The target is a polyketide cyclase/dehydrase/lipid transport protein from Betaproteobacteria.

Target sequence: MRVQKSISVAATPDTCWKVLTLREHQKRWLPEVVDHIPDDPAKQDGVGATSTLKIQEGKRVVDYRETITAWEPGRVLAIRLSGGSLGKMTMDVTYRFVPEANGTRLDYEADMEMKGLFILLAPLFKIISGSKVGGTLARFAQAAE

Starting binder sequence: SERAKRKEIFLDFFLSLVMPDEDLKKRAIKAAQESINGFKKFEKENGPNDEADFYIEASKELMEIIEASL

In silico complex, binder last:
Amino acid sequence: MRVQKSISVAATPDTCWKVLTLREHQKRWLPEVVDHIPDDPAKQDGVGATSTLKIQEGKRVVDYRETITAWEPGRVLAIRLSGGSLGKMTMDVTYRFVPEANGTRLDYEADMEMKGLFILLAPLFKIISGSKVGGTLARFAQAAE
Amino acid sequence: SERAKRKEIFLDFFLSLVMPDEDLKKRAIKAAQESINGFKKFEKENGPNDEADFYIEASKELMEIIEASL
Repeated sequence: MRVQKSISVAATPDTCWKVLTLREHQKRWLPEVVDHIPDDPAKQDGVGATSTLKIQEGKRVVDYRETITAWEPGRVLAIRLSGGSLGKMTMDVTYRFVPEANGTRLDYEADMEMKGLFILLAPLFKIISGSKVGGTLARFAQAAE
Repeated sequence: SERAKRKEIFLDFFLSLVMPDEDLKKRAIKAAQESINGFKKFEKENGPNDEADFYIEASKELMEIIEASL
């Protein structure tokens, strides 16, 4: 299952990159993040860096595993998520920044690998995931601008 | 129980995303029915399956809660 969305941000790619990657900015566009704990504080950035994301989901704080799968400062961040409410699924998320005359285009892509019978829940995930992404990207633009 | 806990987690996740938006509620009801139909087809073709039964039950409860909120 794949979700794609693009927005225009009235800020430079470097500013967008800071909002995307710096912890002090993360809660501004992802208010559900309670904590982001790197496995190795000395290796928090770059491909292969791993961490735990603690996410508030209703009354529960749920742990997700994050691995950075692409790291091109100012241009591309890709991550793989597993655990939490994903169960046995994985989700690959890619953020791409493309310079424009009046700012930056953010291209968001999320690809959810669904296994076994769980693939039959794809209709539900597709409707709900698309809506959540719109709100997240709107908050991202606000934080960057 | 483990099964009841799994269902509670399923419902909490989907309801937290849907309840603020009436259009999403209506679309989620249709999507849940599509998923139920898929699981029922799987069982018709392959025989009874406990995981398919779980997701059918959980999706029906999701629909009922959403419908009651409209």

All structures and binding outcomes here were predicted by computer, and none was measured experimentally.

## Design 1

The starting binder, as the best design so far, or incumbent, received F13L, E34K, S35D and L62I. F13, in helix 1, had packed against the target's E57, S85 and F125. In helix 2, E34 had touched target P123, while S35 had hydrogen-bonded to the backbone of target L120 and contacted L121. L62, in helix 3, had rested on target L124.

Predicted affinity fell steeply, and no reliable complex emerged. Aspartate may have been a poor partner for the target's leucines, but any of the substitutions could have contributed.

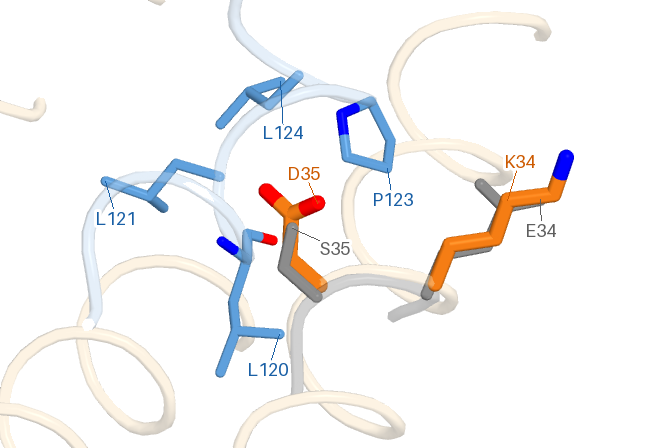
S35D and E34K near target L120, L121, P123 and L124, with old side chains gray, new ones orange and target residues blue. Throughout, dashed lines are the polar contacts of just the one model drawn; the text follows the consensus of the predictions, so the two can differ.

## Design 2

This design combined E8V, F10L and F14Q in helix 1 with L62V. E8 had formed a salt bridge with the target's R60. F10 had packed on target L121, F14 on L124, F125 and I128, and the binder's L62 on L124.

The predicted effect was strongly negative, leaving the binder's placement uncertain. Removing a charge pair while shrinking hydrophobic side chains probably left too little to hold the surfaces together.

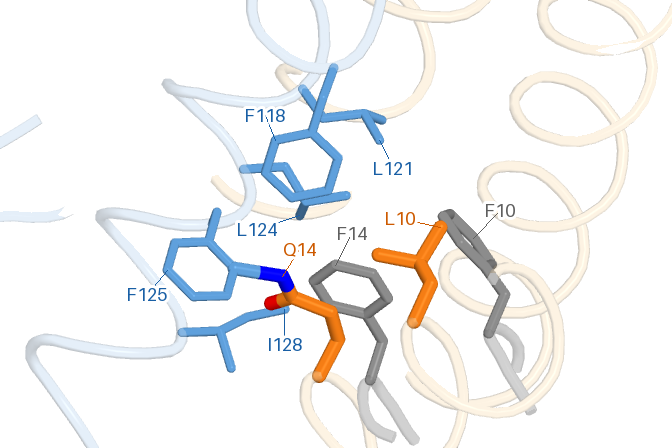
F14Q and F10L beside target F118, L121, L124, F125 and I128.

## Design 3

A28G and S35K both altered helix 2. A28 had only grazed the target's L124 and I127, while S35 had bonded to the backbone of target L120.

The pair was predicted to diminish binding greatly, and no dependable pose was found. A long, charged lysine may not have fitted the serine's site, and glycine may have loosened the helix.

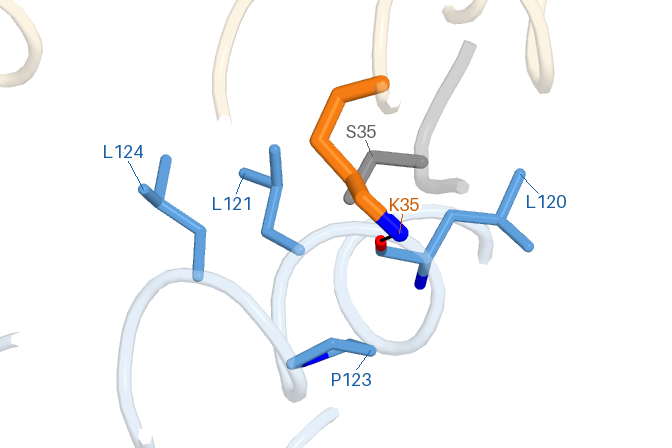
S35K beside target L120, L121, P123 and L124.

## Design 4

K30A replaced a helix 2 lysine that had made no lasting contact with the target.

Predicted affinity rose, and this design became the incumbent. The alanine made no steady contact either, so the interface offered no explanation. Alanine favors helices and may have steadied this one.

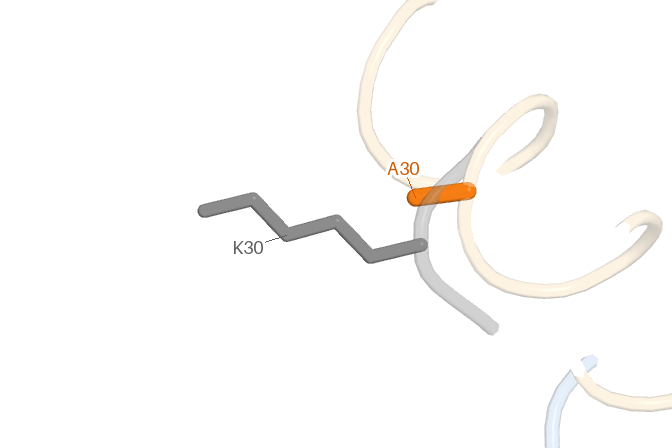
K30A, with no target residue close enough to be drawn.

## Design 5

A52G removed a methyl group from helix 3, where A52 had lightly brushed the target's L117.

Predicted affinity dropped sharply. Glycine still brushed L117, so contacts did not account for the loss. Its flexibility may have destabilized the helix or the binder's own packing.

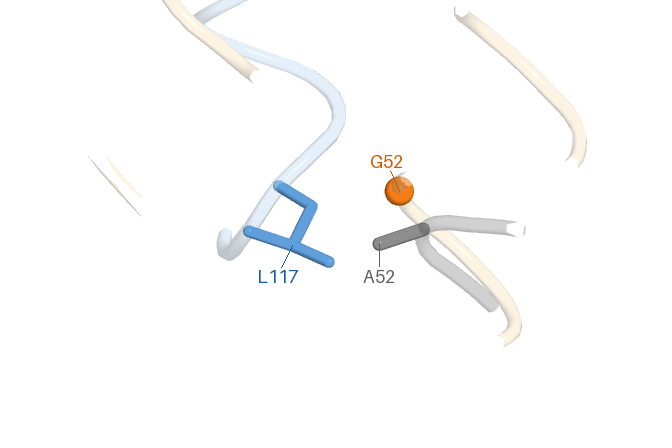
A52G near target L117.

## Design 6

F13Y, L17Q, P20D and R27K were made together. F13 had lain against the target's E57, S85 and F125, and L17 against its I128 and K132. P20, in a binder loop, had no steady contact, and R27, in helix 2, had only skimmed target I127.

The predicted effect was positive, and all four substitutions passed into the new incumbent. Y13 kept the phenylalanine's partners, Q17 retained target I128 but lost K132, D20 stayed clear of the target, and K27 packed on its I127. Tyrosine plausibly suited a partly polar site by adding a hydroxyl to the ring, although its contribution was not isolated.

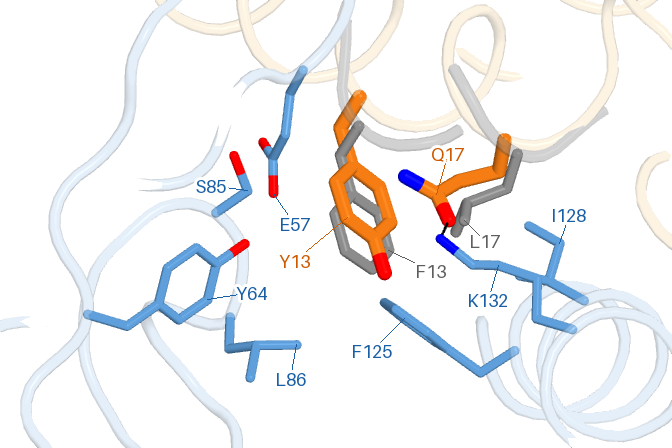
F13Y and L17Q among target E57, S85, F125, I128 and K132.

## Design 7

The substitutions were D12M, K27A, A32V and S35F. D12, in helix 1, had packed and formed a salt bridge with the target's R60. In helix 2, K27, A32 and S35 had met target I127, L124 and L120/L121, respectively.

Together they were predicted to diminish binding severely, and the complex could not be modelled with confidence. Larger side chains at binder positions 32 and 35 may have crowded the target helix, while methionine could not replace the charge pair.

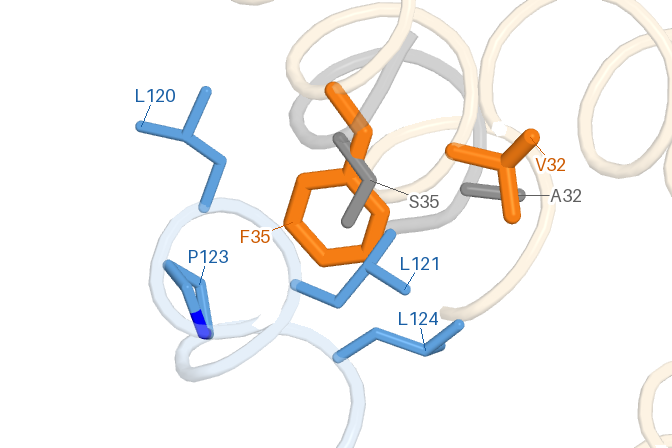
S35F and A32V facing target L120, L121, P123 and L124.

## Design 8

Q17L, F39L, Y55Q and L62W spanned all three helices. Q17 had touched the target's I128, F39 its L117, L120 and L121, Y55 its F118 and L121, and L62 its L124.

Predicted affinity fell far below the incumbent's. L17 regained target K132 and W62 still met L124, but L39 kept only target L120, and Q55 only L121. The binder's F10 also lost L121. Stripping aromatic rings from this hydrophobic patch probably outweighed any gain.

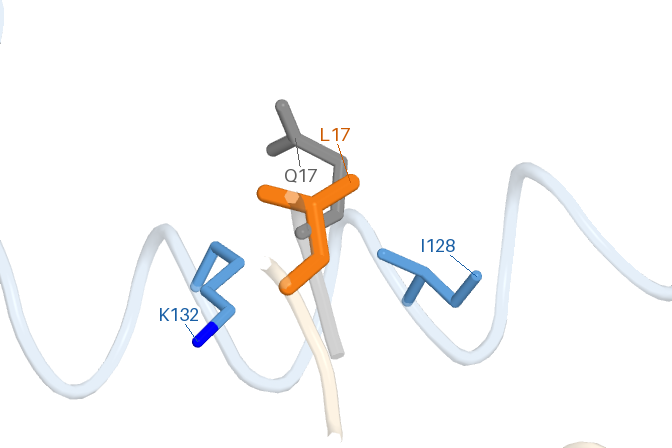
Q17L beside target I128 and K132.

## Design 9

F10K alone changed the helix 1 phenylalanine that had packed on the target's L121.

The predicted effect was large and negative. Lysine merely grazed target F118, and the binder's D12, Y13 and S16 lost packing against target R60, F125 and E57, respectively. The ring apparently helped seat much of helix 1, a role that a flexible, charged side chain could not fill.

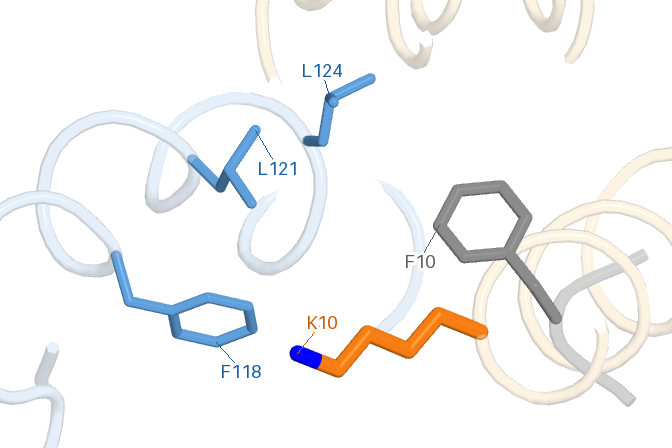
F10K near target F118, L121 and L124.

## Design 10

S35L and F39L changed successive turns of helix 2. S35 had hydrogen-bonded to the target's L120 backbone, and F39 had covered its L117, L120 and L121.

Predicted affinity fell. L35 packed on target L120, L121 and L124 but could not make the hydrogen bond, while the binder's L39 and F10 both lost target L121. The added hydrophobic contact evidently did not make up for the combined losses.

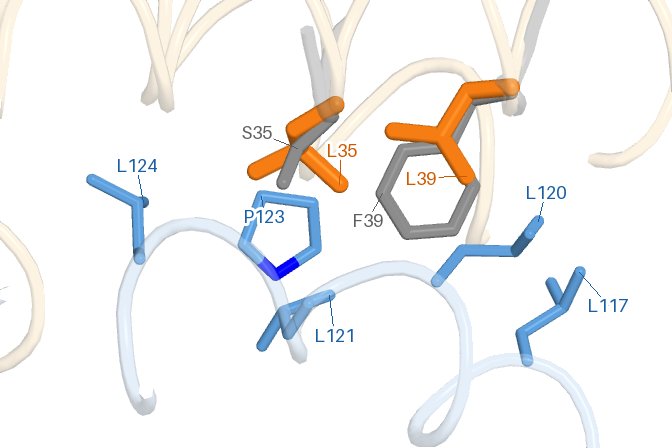
S35L and F39L against target L117, L120, L121, P123 and L124.

## Design 11

L24V and A31F also lay in helix 2. L24 had packed on the target's I127 and S131, and A31 on its P123, L124 and I127.

Predicted affinity was essentially unchanged, and the incumbent stayed. V24 barely reached its partners, while F31 gained target K126 and gave up L124. Either this region tolerated changes in size or the effects cancelled.

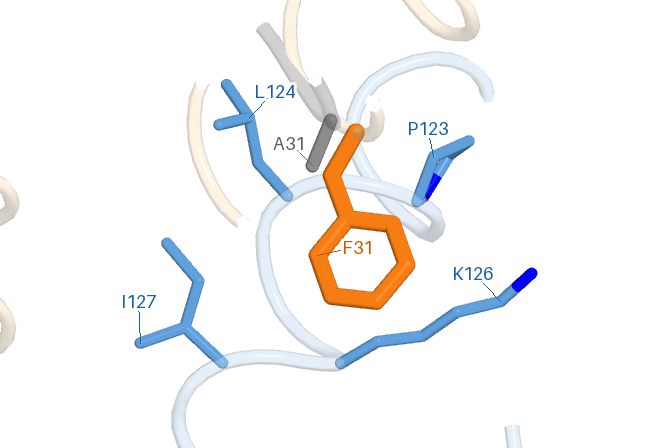
A31F beside target P123, L124, K126 and I127.

## Design 12

This design carried D12M, S16E, A28V and S35T. D12 had paired with the target's R60, and S16 had touched its E57. A28 had skimmed target L124 and I127, and S35 had bonded to the L120 backbone.

The set was predicted to diminish binding. T35 preserved the hydrogen bond and added target L124, and V28 remained peripheral, but neither M12 nor E16 held a steady contact. Losing the salt bridge and bringing a negative charge toward target E57 were plausible causes.

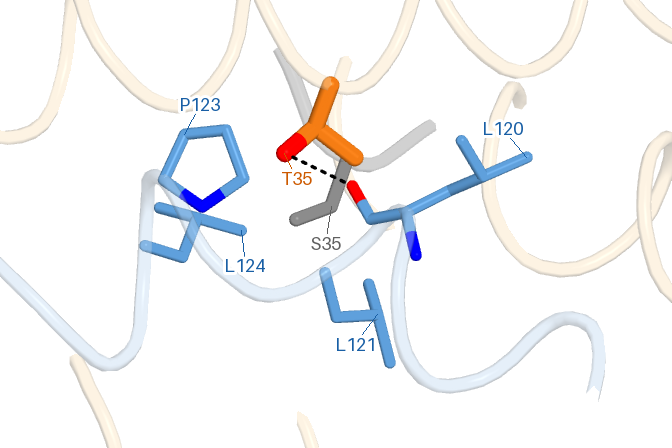
S35T next to target L120, L121, P123 and L124.

## Design 13

E43L was paired with S59L. E43, in helix 2, had no stable target contact, and S59, in helix 3, had just reached the target's L121 and L124.

These substitutions were predicted to boost binding, and both entered the incumbent. L43 stayed off the target, whereas L59 packed on its L121, perhaps filling hydrophobic space that serine had left open. The binder's D12 also gained packing on target G58 and K59 and a hydrogen bond to the K59 backbone. That shift had accompanied designs 8, 10 and 11 too, so it was not sufficient for improvement.

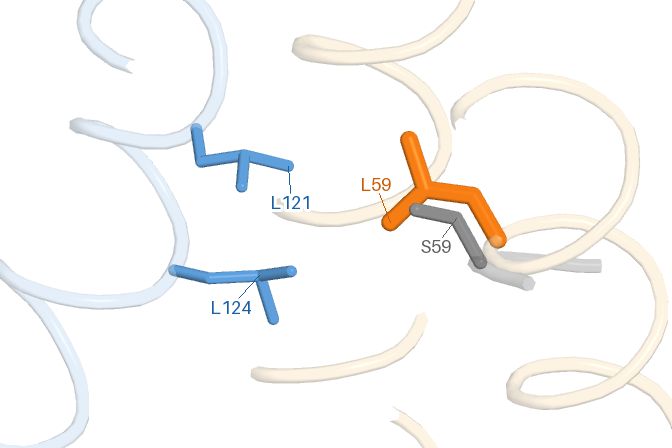
S59L beside target L121 and L124.

## Design 14

E51K reversed a charge in helix 3, where E51 had formed a salt bridge with the target's K88 and packed on its L117.

The predicted effect was neutral, so E51 was retained. Lysine lost the bridge and scarcely touched L117. However, the binder's R6 no longer lay near the like charge of target K88, which may have offset the loss.

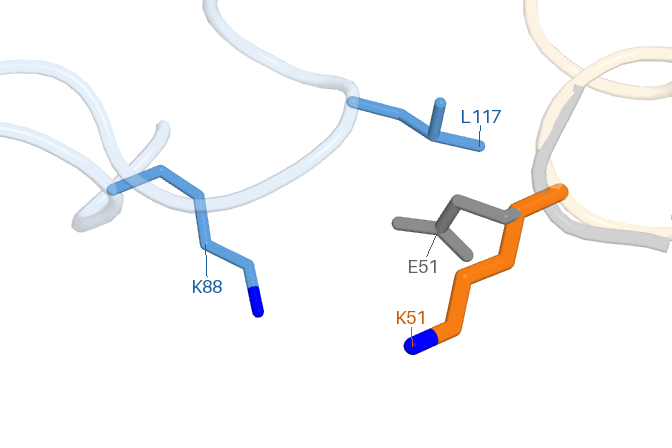
E51K near target K88 and L117.

## Design 15

Q17E introduced a charge into helix 1. In the incumbent, Q17 had packed on the target's I128 and made a backbone hydrogen bond to its K132.

Predicted affinity held about level, and glutamine stayed. E17 kept I128 and formed a salt bridge with K132, but the binder's Y13 lost target S85, and S16 lost a hydrogen bond to the target's G58 backbone. The new bridge may only have balanced these losses and the cost of shedding water.

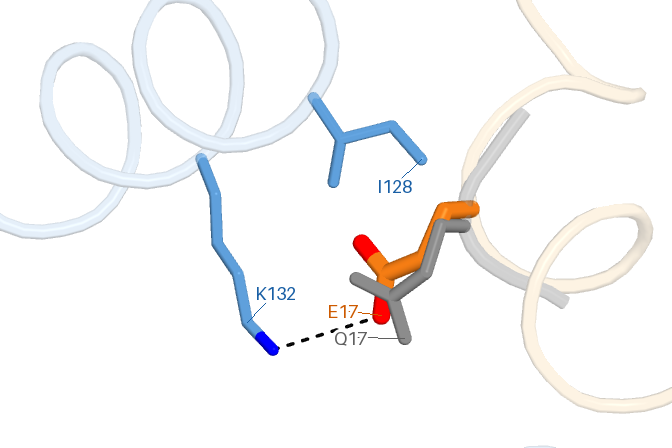
Q17E beside target I128 and K132.

## Design 16

Y13H was combined with E34V. Y13 had nestled among the target's E57, S85, L86 and F125, and E34 had touched its P123.

The predicted effect was negative. V34 kept target P123, while H13 hydrogen-bonded to target E57 but lost L86 and F125. The binder's D12 also lost its hold on target G58 and the K59 backbone. The smaller, more polar ring probably served the hydrophobic side of this site less well, though E34V may have contributed.

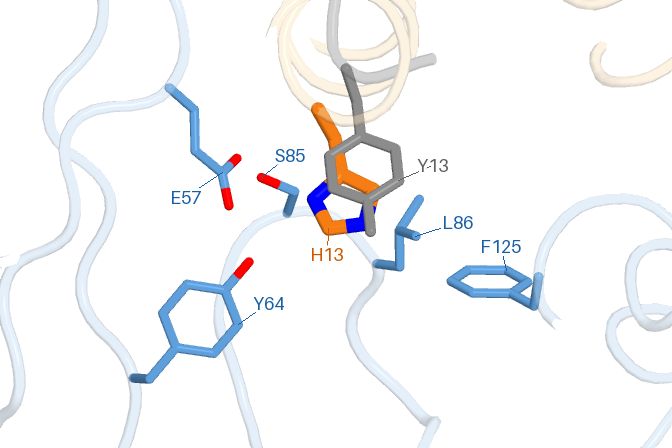
Y13H among target E57, Y64, S85, L86 and F125.

## Design 17

G38A and F42Y modified helix 2. G38 had made glancing contact with the target's L120, and F42 had packed on its L117.

Predicted affinity showed no clear change, and neither substitution was kept. A38 packed on L120, and Y42 still met L117. There seemed to be room for an extra methyl and hydroxyl, but no net benefit.

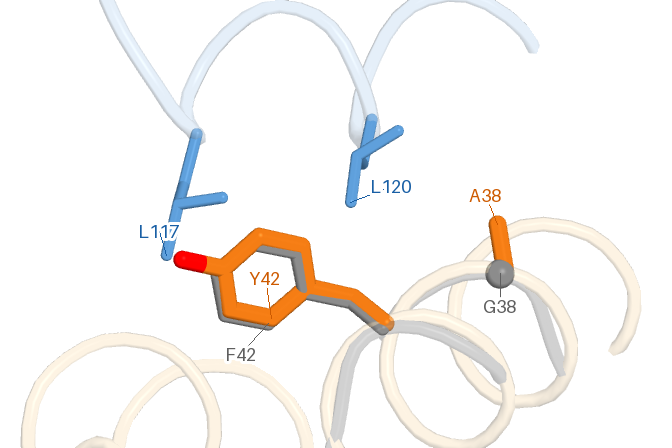
F42Y and G38A beside target L117 and L120.

## Design 18

D12K, F14V, E34G and L59W were introduced together. D12 had engaged the target's G58, K59 and R60, and F14 its L86, L124, F125 and I128. E34 had rested on target P123, and L59 on target L121.

Predicted affinity fell drastically, with no trustworthy binding pose. Likely causes included repulsion between K12 and the target's K59 and R60, a gap left by the phenylalanine, a more flexible helix 2 and crowding by tryptophan.

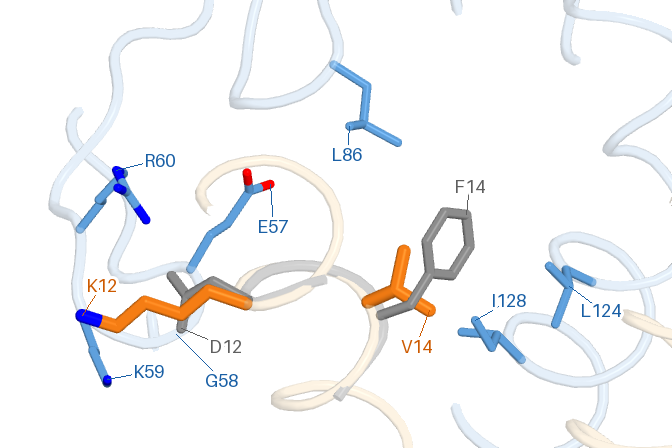
F14V and D12K, laid onto the earlier design's pose, near target E57, G58, K59, R60, L86, L124 and I128.

## What the predictions favored

Design 13 was the best overall, carrying F13Y, L17Q, P20D, R27K, K30A, E43L and S59L. Its interface was modelled confidently, and its predicted affinity was far above that of the start.

Final binder sequence: SERAKRKEIFLDYFLSQVMDDEDLKKKAIAAAQESINGFKKFLKENGPNDEADFYIEALKELMEIIEASL

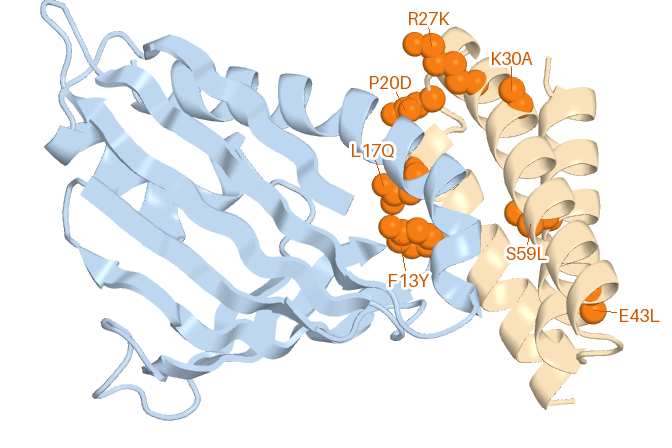
The final complex, with the target pale blue, the binder pale orange and side chains that differ from the start as orange spheres.

The predictions favored broad hydrophobic cover of the target's helical surface from L117 to I128. On the binder, F10, F39, Y55 and L59 gathered around target L121, while F14 and L62 covered target L124. Binder position 13 suited a large aromatic ring spanning polar and hydrophobic neighbors. F10 had the most direct support, since the others were changed only in combination.

Among polar contacts, the predictions favored keeping acidic residues at binder positions 8 and 12, facing target R60, and a small serine at 35 to bond with the target's L120 backbone. Every design that replaced these fared worse, though always alongside other substitutions. Salt bridges to target K88 and K132 made little net difference, and binder positions 24, 31, 38 and 42 tolerated the paired changes tried.

The changes to avoid, on these predictions, were charge or lost aromatic bulk in the hydrophobic patch, large or charged side chains at binder position 35, and glycine in place of helical alanine, most clearly at position 52.